# Substitutions in an antibody Fv against a salmonid chemokine-like protein

The starting design is an antibody Fv that sits on loops and strands of a chemokine interleukin-8-like domain-containing protein from Salmoninae. All structures and binding effects here are computed, not measured.

Target: MKCVIKCYSFCLLFLTAFLMHRRQRCLCLKTRDRVNSSNIVQSTVHQRSAMCDHVEIVVKLKIPSKHICLNPDSKMGRRIQTKWNLKN

Starting design: VH: QVQLVESGGGVVQPGRSLRLSCAASGFTFSDYYMHWVRQAPGKGLEWVALIDSDGSNKYYADSVKGRFTISRDNSKNTVYLQVNTLRAEDTALYYCARDIDPSSTYSGTAMDYWGQGTLVTVSS VL: QSVLTQPPSVSAAPGQMVTISCSGSSSNIGSGWVSWYQHLPGTAPKLLIYDDDDRPSGIPDRFSGSKSGTSVTLGITGLQTGDEADYYCGTEGSSDTVFVFGGGTKLTVL

Backbone model:
């Protein structure tokens, strides 16, 4: 009884974590190749991890104040990654 | 079941003011940016204003800067447009619209749900 | 004198296909995502396409969007008489303008 309950609870926890990981595995659903560079106030590069198996680039725009995703393989994305890697 | 209902339009003289309201329901209003868009008689759509989800940032078309103020009250699920110093060219049907991008989706700027509009007529 | 240029009108027969163009610049269409709106007389505008080519839930796949450089196109297949409306493209504007609409295109179904 105790062993079966522990295994069932562990399997349920694993299944819920797997489902949440799949849904929240990556931040970006769609990316754009560039934005007007004067409209970028902040960039964040999320490296590959257990949460997401590829690089994600999130930029904060000035107008409107919101976040969007850049394609890491685009010309702009590669330049942002180079700048990020030098700083971090 | 997303619903937006504008109110507060009417016939006013030039130089007067109106406050337009847009009551929202069927979604978590505090997660969404909100727009105002207008259409003058016989003309196309014109974007007017945008407000951030918590009201901290506000944006205006050049045609209304300094005269119009967008605001919101998240406890009442309502966005407002204060329209001051009205001119004949401000005569239009005013729509409120929800921005498609809640804080978690990173979509571009687009307006997925719209109200029916409230008519402002500026006439002497 | 819209920043985004659309033909004033297009027409086609029921069952046919039509395209509606929208031309801009590298600072708007070239740097941002485009959305398309249907405006039937006496109703609120309706989002057809966002993020260049995505359809919201409930929009049939006979509506499609595409982008080439600084131009975008709305495609409508299997035209129905209920498709007769004004169609607007819209995109993120320059740094001081959040959003701009095209001048609109009147679709007539003959």
């Amino acid at each position: 009884m105790k062993c079966v309950i522990k295994c069932y609870s562990f399997c349920l926890l694993f299944l819920t974590a797997f489902l949440m990981h799949r849904r929240q595995r990556c931040l970006c659903l769609k990316t754009r190749d560039r934005v007007n560079s004067s409209n970028i106030v902040q960039s964040t590069v999320h490296q590959r991890s257990a949460m997401c198996d590829h690089v994600e680039i999130v930029v904060k725009l000035k107008i409107p104040s919101k976040h969007i995703c850049l394609n890491p393989d685009s010309k702009m994305g590669r330049r942002i990654q180079t700048k990020w890697n030098l700083k971090n | 079941q997303v619903q937006l209902v504008e109110s507060g339009g009417g016939v006013v003289q030039p130089g007067r003011s109106l406050r337009l309201s847009c009551a929202a329901s069927g979604f978590t209003f505090s997660d969404y940016y909100m727009h105002w868009v207008r259409q003058a008689p016989g003309k196309g759509l014109e974007w007017v204003a945008l407000i951030d989800s918590d009201g901290s940032n506000k944006y205006y078309a050049d045609s209304v800067k300094g005269r119009f103020t967008i605001s919101r009250d998240n406890s009442k699920n309502t966005v407002y447009l204060q329209v001051n110093t009205l001119r004949a060219e401000d005569t239009a049907l005013y729509y409120c619209a929800r921005d498609i991008d809640p804080s978690s989706t990173y979509s571009g700027t687009a307006m997925d749900y719209w109200g029916q509009g409230t008519l402002v007529t500026v006439s002497s | 004198q819209s920043v985004l240029t659309q033909p004033p009108s297009v027409s086609a027969a029921p069952g046919q296909m039509v395209t509606i163009s929208c031309s801009g610049s590298s600072s708007n269409i070239g740097s941002g995502w485009v959305s398309w709106y249907q405006h039937l007389p006496g109703t609120a505008p309706k989002l057809l396409i966002y993020d260049d080519d995505d359809r919201p839930s409930g929009i049939p796949d006979r509506f499609s969007g595409s982008k080439s450089g600084t131009s975008v196109t709305l495609g409508i297949t299997g035209l129905q008489t209920g498709d007769e409306a004004d169609y607007y493209c819209g995109t993120e504007g320059s740094s001081d303008t959040v959003f701009v609409f095209g001048g609109g295109t009147k679709l007539t179904v003959l």

Binder residues carry H: for the heavy chain or L: for the light, and target residues have no prefix. Numbering is sequential along each chain.

The heavy chain lies along target Ile63 to Cys69, with H:Asp101 salt-bridged to Lys66. The light chain follows Lys30 to Asn36, where L:Asp53 and L:Asp54 pair with Lys30 and L:Glu92 with Arg32. The chains converge on Pro64 through H:Leu50, H:Tyr59 and L:Val98. Each mutant is compared with the parent sequence, meaning the best design so far.

## Mutant 1: H:threonine 109 to valine

H:threonine 109 to valine is a predicted gain for binding. In CDR-H3, the threonine only grazes Pro64 and Lys66, whereas the valine rests against Pro64. Exchanging a hydroxyl for a methyl keeps the branched shape and probably gives the proline ring a more suitable, nonpolar neighbour. H:Val109 is carried forward.

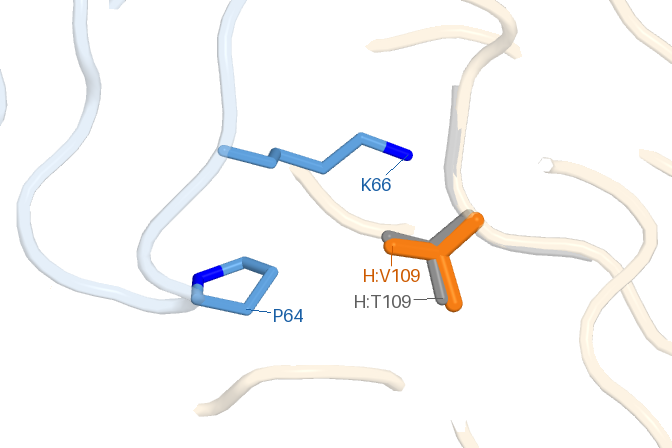
H:threonine 109 to valine, with the old side chain gray, the new one orange, and target Pro64 and Lys66 blue. Dashes in these pictures mark polar contacts in a single prediction; the text follows the consensus of the predictions, so the two can differ.

## Mutant 2: H:tyrosine 59 to histidine

Carrying H:tyrosine 59 to histidine, the binder is expected to attach less firmly. Both rings contact Ile63 and Pro64 from CDR-H2, but histidine drops the hydrogen bond to the Ser65 backbone, perhaps for lack of reach. New contacts elsewhere, including a salt bridge from H:Asp99 to Lys66, do not compensate. H:Tyr59 stays.

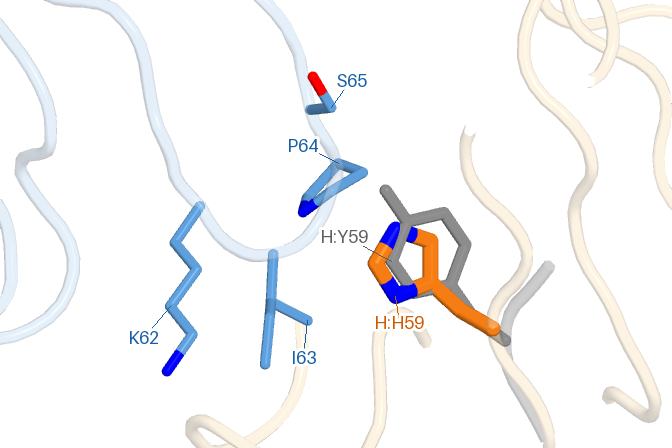
H:tyrosine 59 to histidine beside target Lys62, Ile63, Pro64 and Ser65.

## Mutant 3: L:serine 26 to asparagine

Following L:serine 26 to asparagine, predicted affinity increases over the parent sequence. In the parent, this CDR-L1 serine merely brushes Arg34 and Asn36, while asparagine makes a backbone hydrogen bond to Arg34. Serine makes that bond in the starting design too, so loop placement may matter more than the amide. L:Asn26 is carried forward.

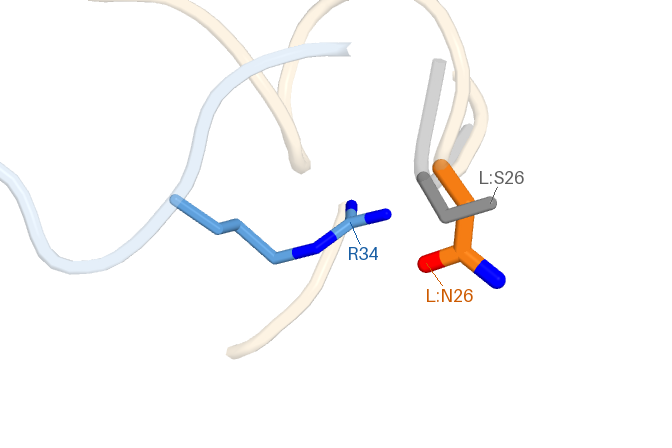
L:serine 26 to asparagine beside target Arg34.

## Mutant 4: H:aspartate 101 to threonine

Introduced into the parent sequence, H:aspartate 101 to threonine produces no net change in computed binding. This CDR-H3 position trades its salt bridge with Lys66 for a hydrogen bond, and H:Tyr106 picks up Val58. Together these may offset the missing charge. The parent keeps H:Asp101.

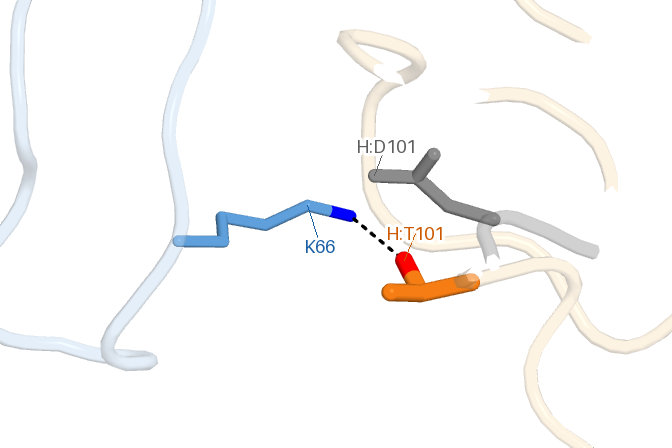
H:aspartate 101 to threonine beside target Lys66.

## Mutant 5: L:aspartate 51 to glutamate

The L:aspartate 51 to glutamate mutant is predicted to bind more tightly than the parent sequence. Either acid in CDR-L2 lies against Lys30 and makes a backbone hydrogen bond to it, so the local contacts do not explain the gain. Added packing between H:Asp101 and Lys66 may contribute. L:Glu51 is carried forward.

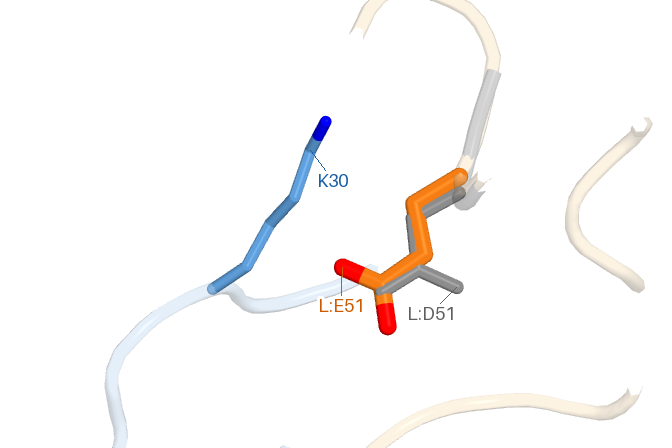
L:aspartate 51 to glutamate beside target Lys30.

## Mutant 6: H:tyrosine 106 to arginine

The model suggests that H:tyrosine 106 to arginine leaves affinity about where it was. From CDR-H3, arginine covers Leu27, His67 and Cys69 as the ring does, and adds a hydrogen bond to the Leu27 backbone. Backbone bonds from H:Gly108 to Lys66 and L:Gly93 to Asn36 disappear, possibly cancelling that benefit. H:Tyr106 stays.

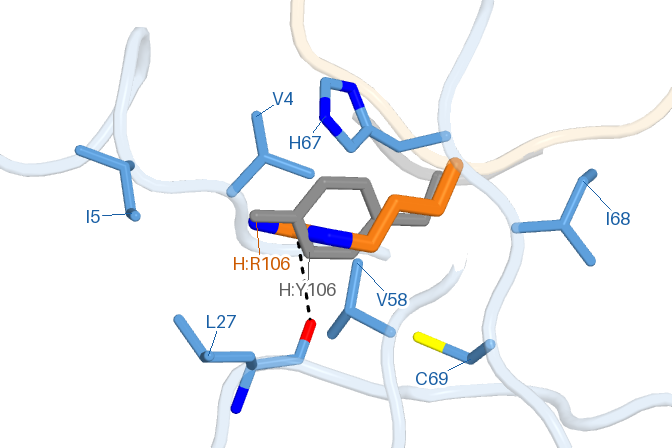
H:tyrosine 106 to arginine among target residues including Leu27, Val58, His67 and Cys69.

## Mutant 7: L:tryptophan 33 to asparagine

L:tryptophan 33 to asparagine is a large predicted loss for binding. The CDR-L1 indole spans Lys30, Thr31 and Arg32, while asparagine hardly reaches Arg32. Light-chain hydrogen bonds to Arg34 and Asn36 also go, suggesting that the broad ring helps seat this whole target loop. L:Trp33 stays.

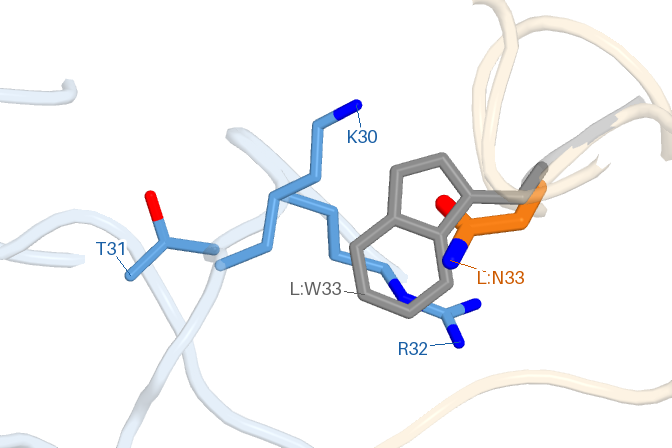
L:tryptophan 33 to asparagine beside target Lys30, Thr31 and Arg32.

## Mutant 8: L:glutamate 92 to leucine

With L:glutamate 92 to leucine, the binder is expected to attach far less firmly. The CDR-L3 glutamate forms a salt bridge with Arg32, which leucine cannot supply. The mutant cannot be placed reliably on the target, so its contacts are unknown, but an unpaired arginine is a plausible cause. L:Glu92 stays.

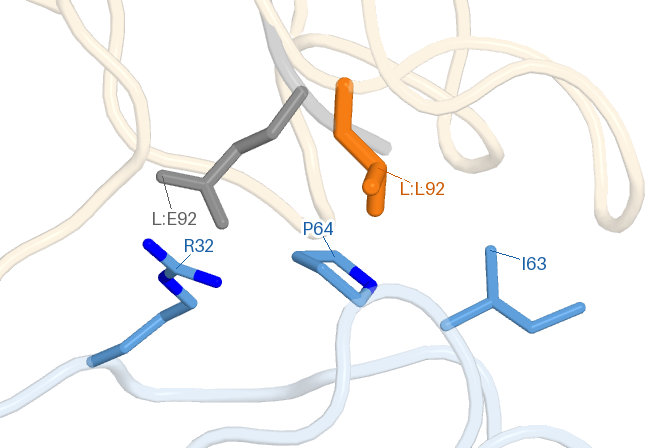
L:glutamate 92 to leucine with target Arg32, Ile63 and Pro64.

## Mutant 9: L:glutamate 51 to serine

Predicted affinity after L:glutamate 51 to serine is roughly maintained. Serine keeps the packing and backbone bond with Lys30, so a charge seems dispensable here. Elsewhere, packing around Lys66 is redistributed, and backbone bonds from H:Ser107 to Lys66 and L:Asn26 to Arg34 are lost. The parent keeps L:Glu51.

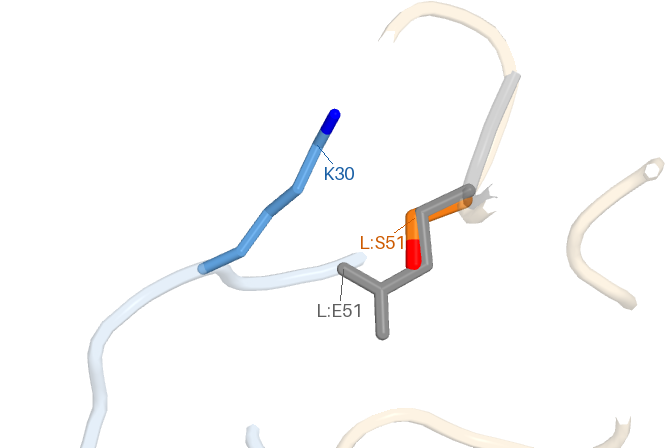
L:glutamate 51 to serine beside target Lys30.

## Mutant 10: L:aspartate 54 to phenylalanine

Placed in the parent sequence, L:aspartate 54 to phenylalanine produces a loss in modelled binding. A CDR-L2 salt bridge with Lys30 gives way to ring packing, apparently a poor exchange beside a positive charge. Backbone bonds to Lys66 and Asn36 also vanish elsewhere. L:Asp54 stays.

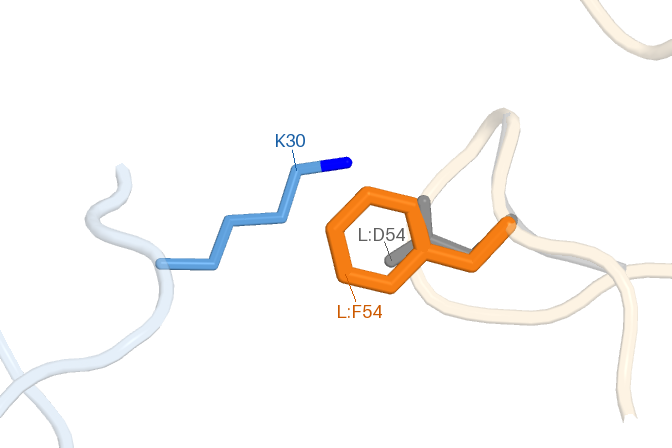
L:aspartate 54 to phenylalanine beside target Lys30.

## Mutant 11: L:threonine 97 to tryptophan

The L:threonine 97 to tryptophan mutant is computed to bind far less tightly than the parent sequence. Either residue in CDR-L3 only skims Ile63, so direct contact does not explain the drop. Hydrogen bonds from L:Asn26 and L:Ser31 to Arg34, and from L:Gly93 to Asn36, are lost, hinting that the bulky ring disturbs the light-chain loops. L:Thr97 stays.

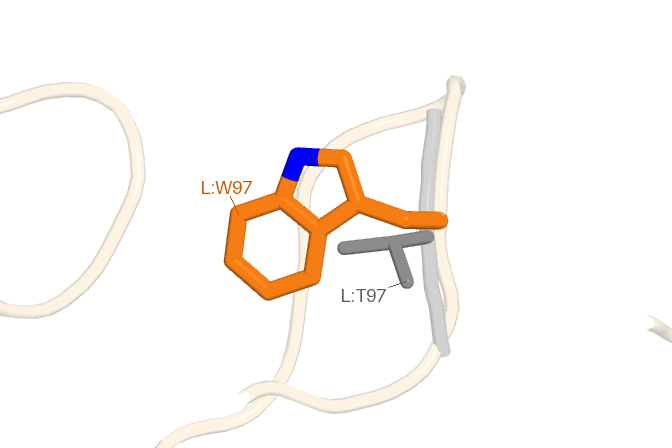
L:threonine 97 to tryptophan, with no target residue near enough to draw.

## Mutant 12: L:serine 31 to leucine

The model suggests that L:serine 31 to leucine leaves affinity lower than before. This CDR-L1 serine hydrogen-bonds to Arg34 and Asn36, makes a backbone bond to Arg32 and touches Val35. Leucine lies against Arg34, Val35 and Asn36 without those bonds, and neighbouring backbone bonds also break. The site appears to need a small polar residue. L:Ser31 stays.

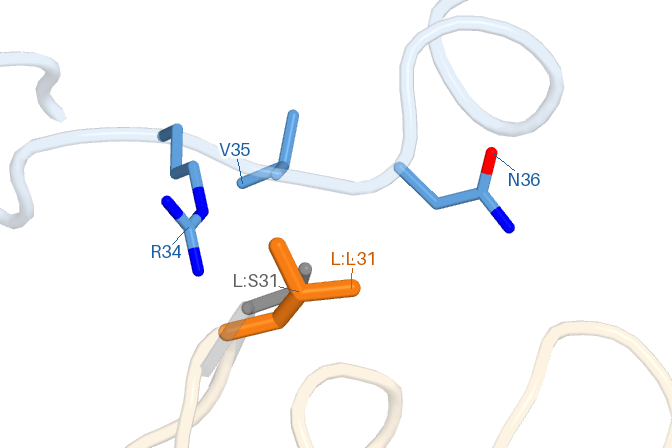
L:serine 31 to leucine beside target Arg34, Val35 and Asn36.

## Mutant 13: L:valine 98 to isoleucine

L:valine 98 to isoleucine is a large loss for predicted binding. In CDR-L3, isoleucine retains Pro64 and adds Ile63, but H:Val109 loses its contact with Pro64. One extra carbon may crowd the place where the chains meet, although the contacts hardly account for so large an effect. L:Val98 stays.

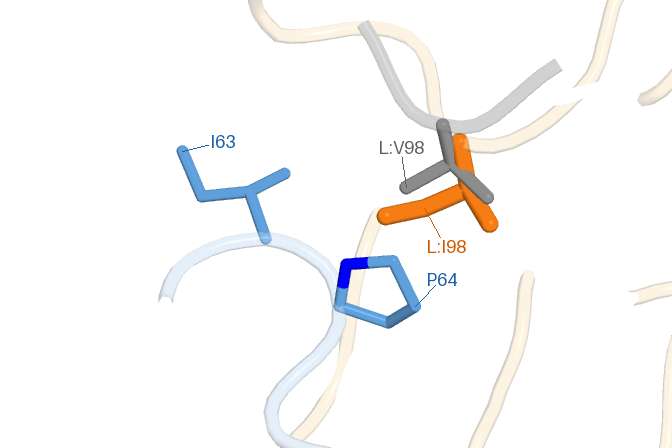
L:valine 98 to isoleucine beside target Ile63 and Pro64.

## Mutant 14: H:tyrosine 106 to leucine

Carrying H:tyrosine 106 to leucine, the binder is predicted to hold the target less firmly. Leucine still meets Leu27 and Cys69 but misses His67. Since tyrosine and arginine both reach His67 and fare alike, length probably counts for more here than hydrophobicity alone. H:Tyr106 stays.

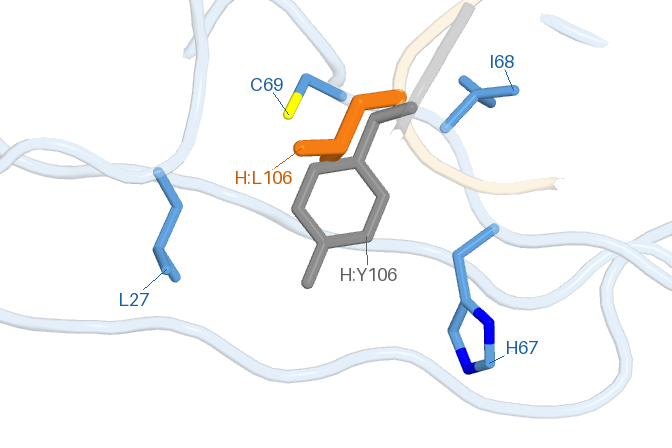
H:tyrosine 106 to leucine beside target Leu27, His67, Ile68 and Cys69.

## Mutant 15: L:asparagine 26 to serine

Following L:asparagine 26 to serine, computed affinity increases over the parent sequence. Both residues make the backbone bond to Arg34, so the contacts offer no explanation. This undoes mutant 3 in a background that now includes L:Glu51, and the conflicting results may reflect context or variability in the predictions. L:Ser26 is carried forward.

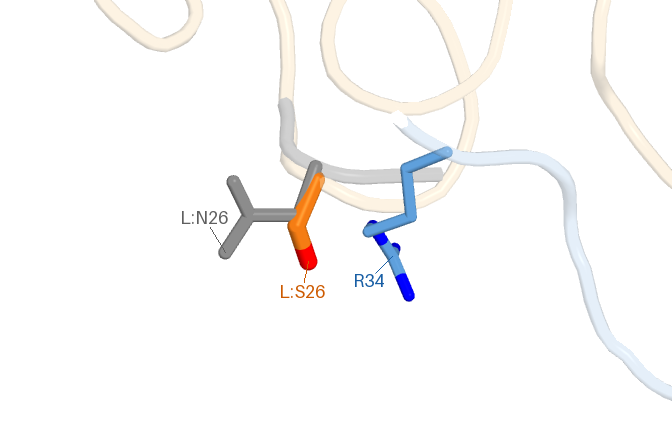
L:asparagine 26 to serine beside target Arg34.

## Mutant 16: L:glutamate 92 to tyrosine

Introduced into the parent sequence, L:glutamate 92 to tyrosine produces a large loss in predicted binding. As with leucine, no trustworthy bound arrangement emerges. Both replacements remove the charge that pairs with Arg32, which points to that salt bridge, though poor steric fit may contribute. L:Glu92 stays.

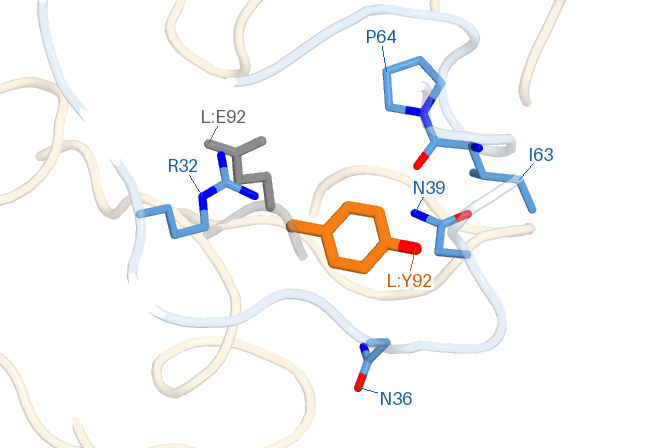
L:glutamate 92 to tyrosine laid onto the earlier design's pose, with target Arg32, Asn36, Asn39, Ile63 and Pro64.

## The resulting design

The best design overall is mutant 15: VH: QVQLVESGGGVVQPGRSLRLSCAASGFTFSDYYMHWVRQAPGKGLEWVALIDSDGSNKYYADSVKGRFTISRDNSKNTVYLQVNTLRAEDTALYYCARDIDPSSTYSGVAMDYWGQGTLVTVSS VL: QSVLTQPPSVSAAPGQMVTISCSGSSSNIGSGWVSWYQHLPGTAPKLLIYEDDDRPSGIPDRFSGSKSGTSVTLGITGLQTGDEADYYCGTEGSSDTVFVFGGGTKLTVL

It differs from the start by H:threonine 109 to valine and L:aspartate 51 to glutamate. Its predicted binding is far better than that of the starting design, and its interface is modelled with confidence.

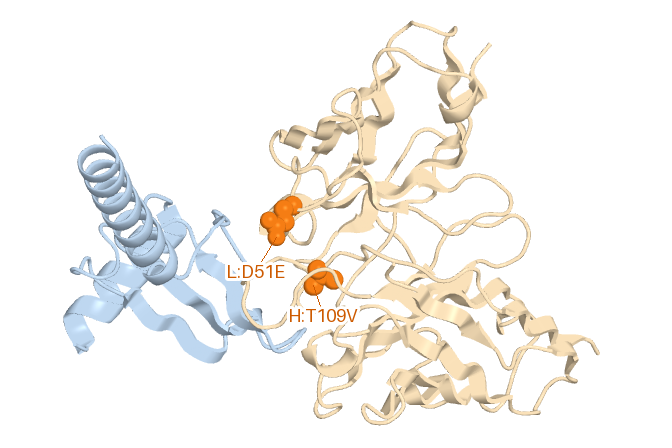
The whole final complex, with the target pale blue, the binder pale orange, and the changed side chains H:Val109 and L:Glu51 as orange spheres.

## What this target wants from a binder

Along the basic target loop from Lys30 to Asn36, the predictions favor acids at L:92 for Arg32 and L:54 for Lys30, a broad ring at L:33, and a small hydrogen-bonding residue at L:31. At L:51, glutamate is preferred to aspartate, yet serine does about as well as glutamate. L:26 shows no consistent preference.

Around Pro64, they favor closely fitted valines at H:109 and L:98, with tyrosine at H:59 reaching the Ser65 backbone. H:106 suits a side chain long enough to meet His67, and H:101 accepts aspartate or threonine as a polar partner for Lys66.

The predictions argue against trading salt bridges or hydrogen bonds for hydrophobic contact, and most strongly against removing the acid at L:92, shrinking L:Trp33, or adding bulk at L:97 or L:98.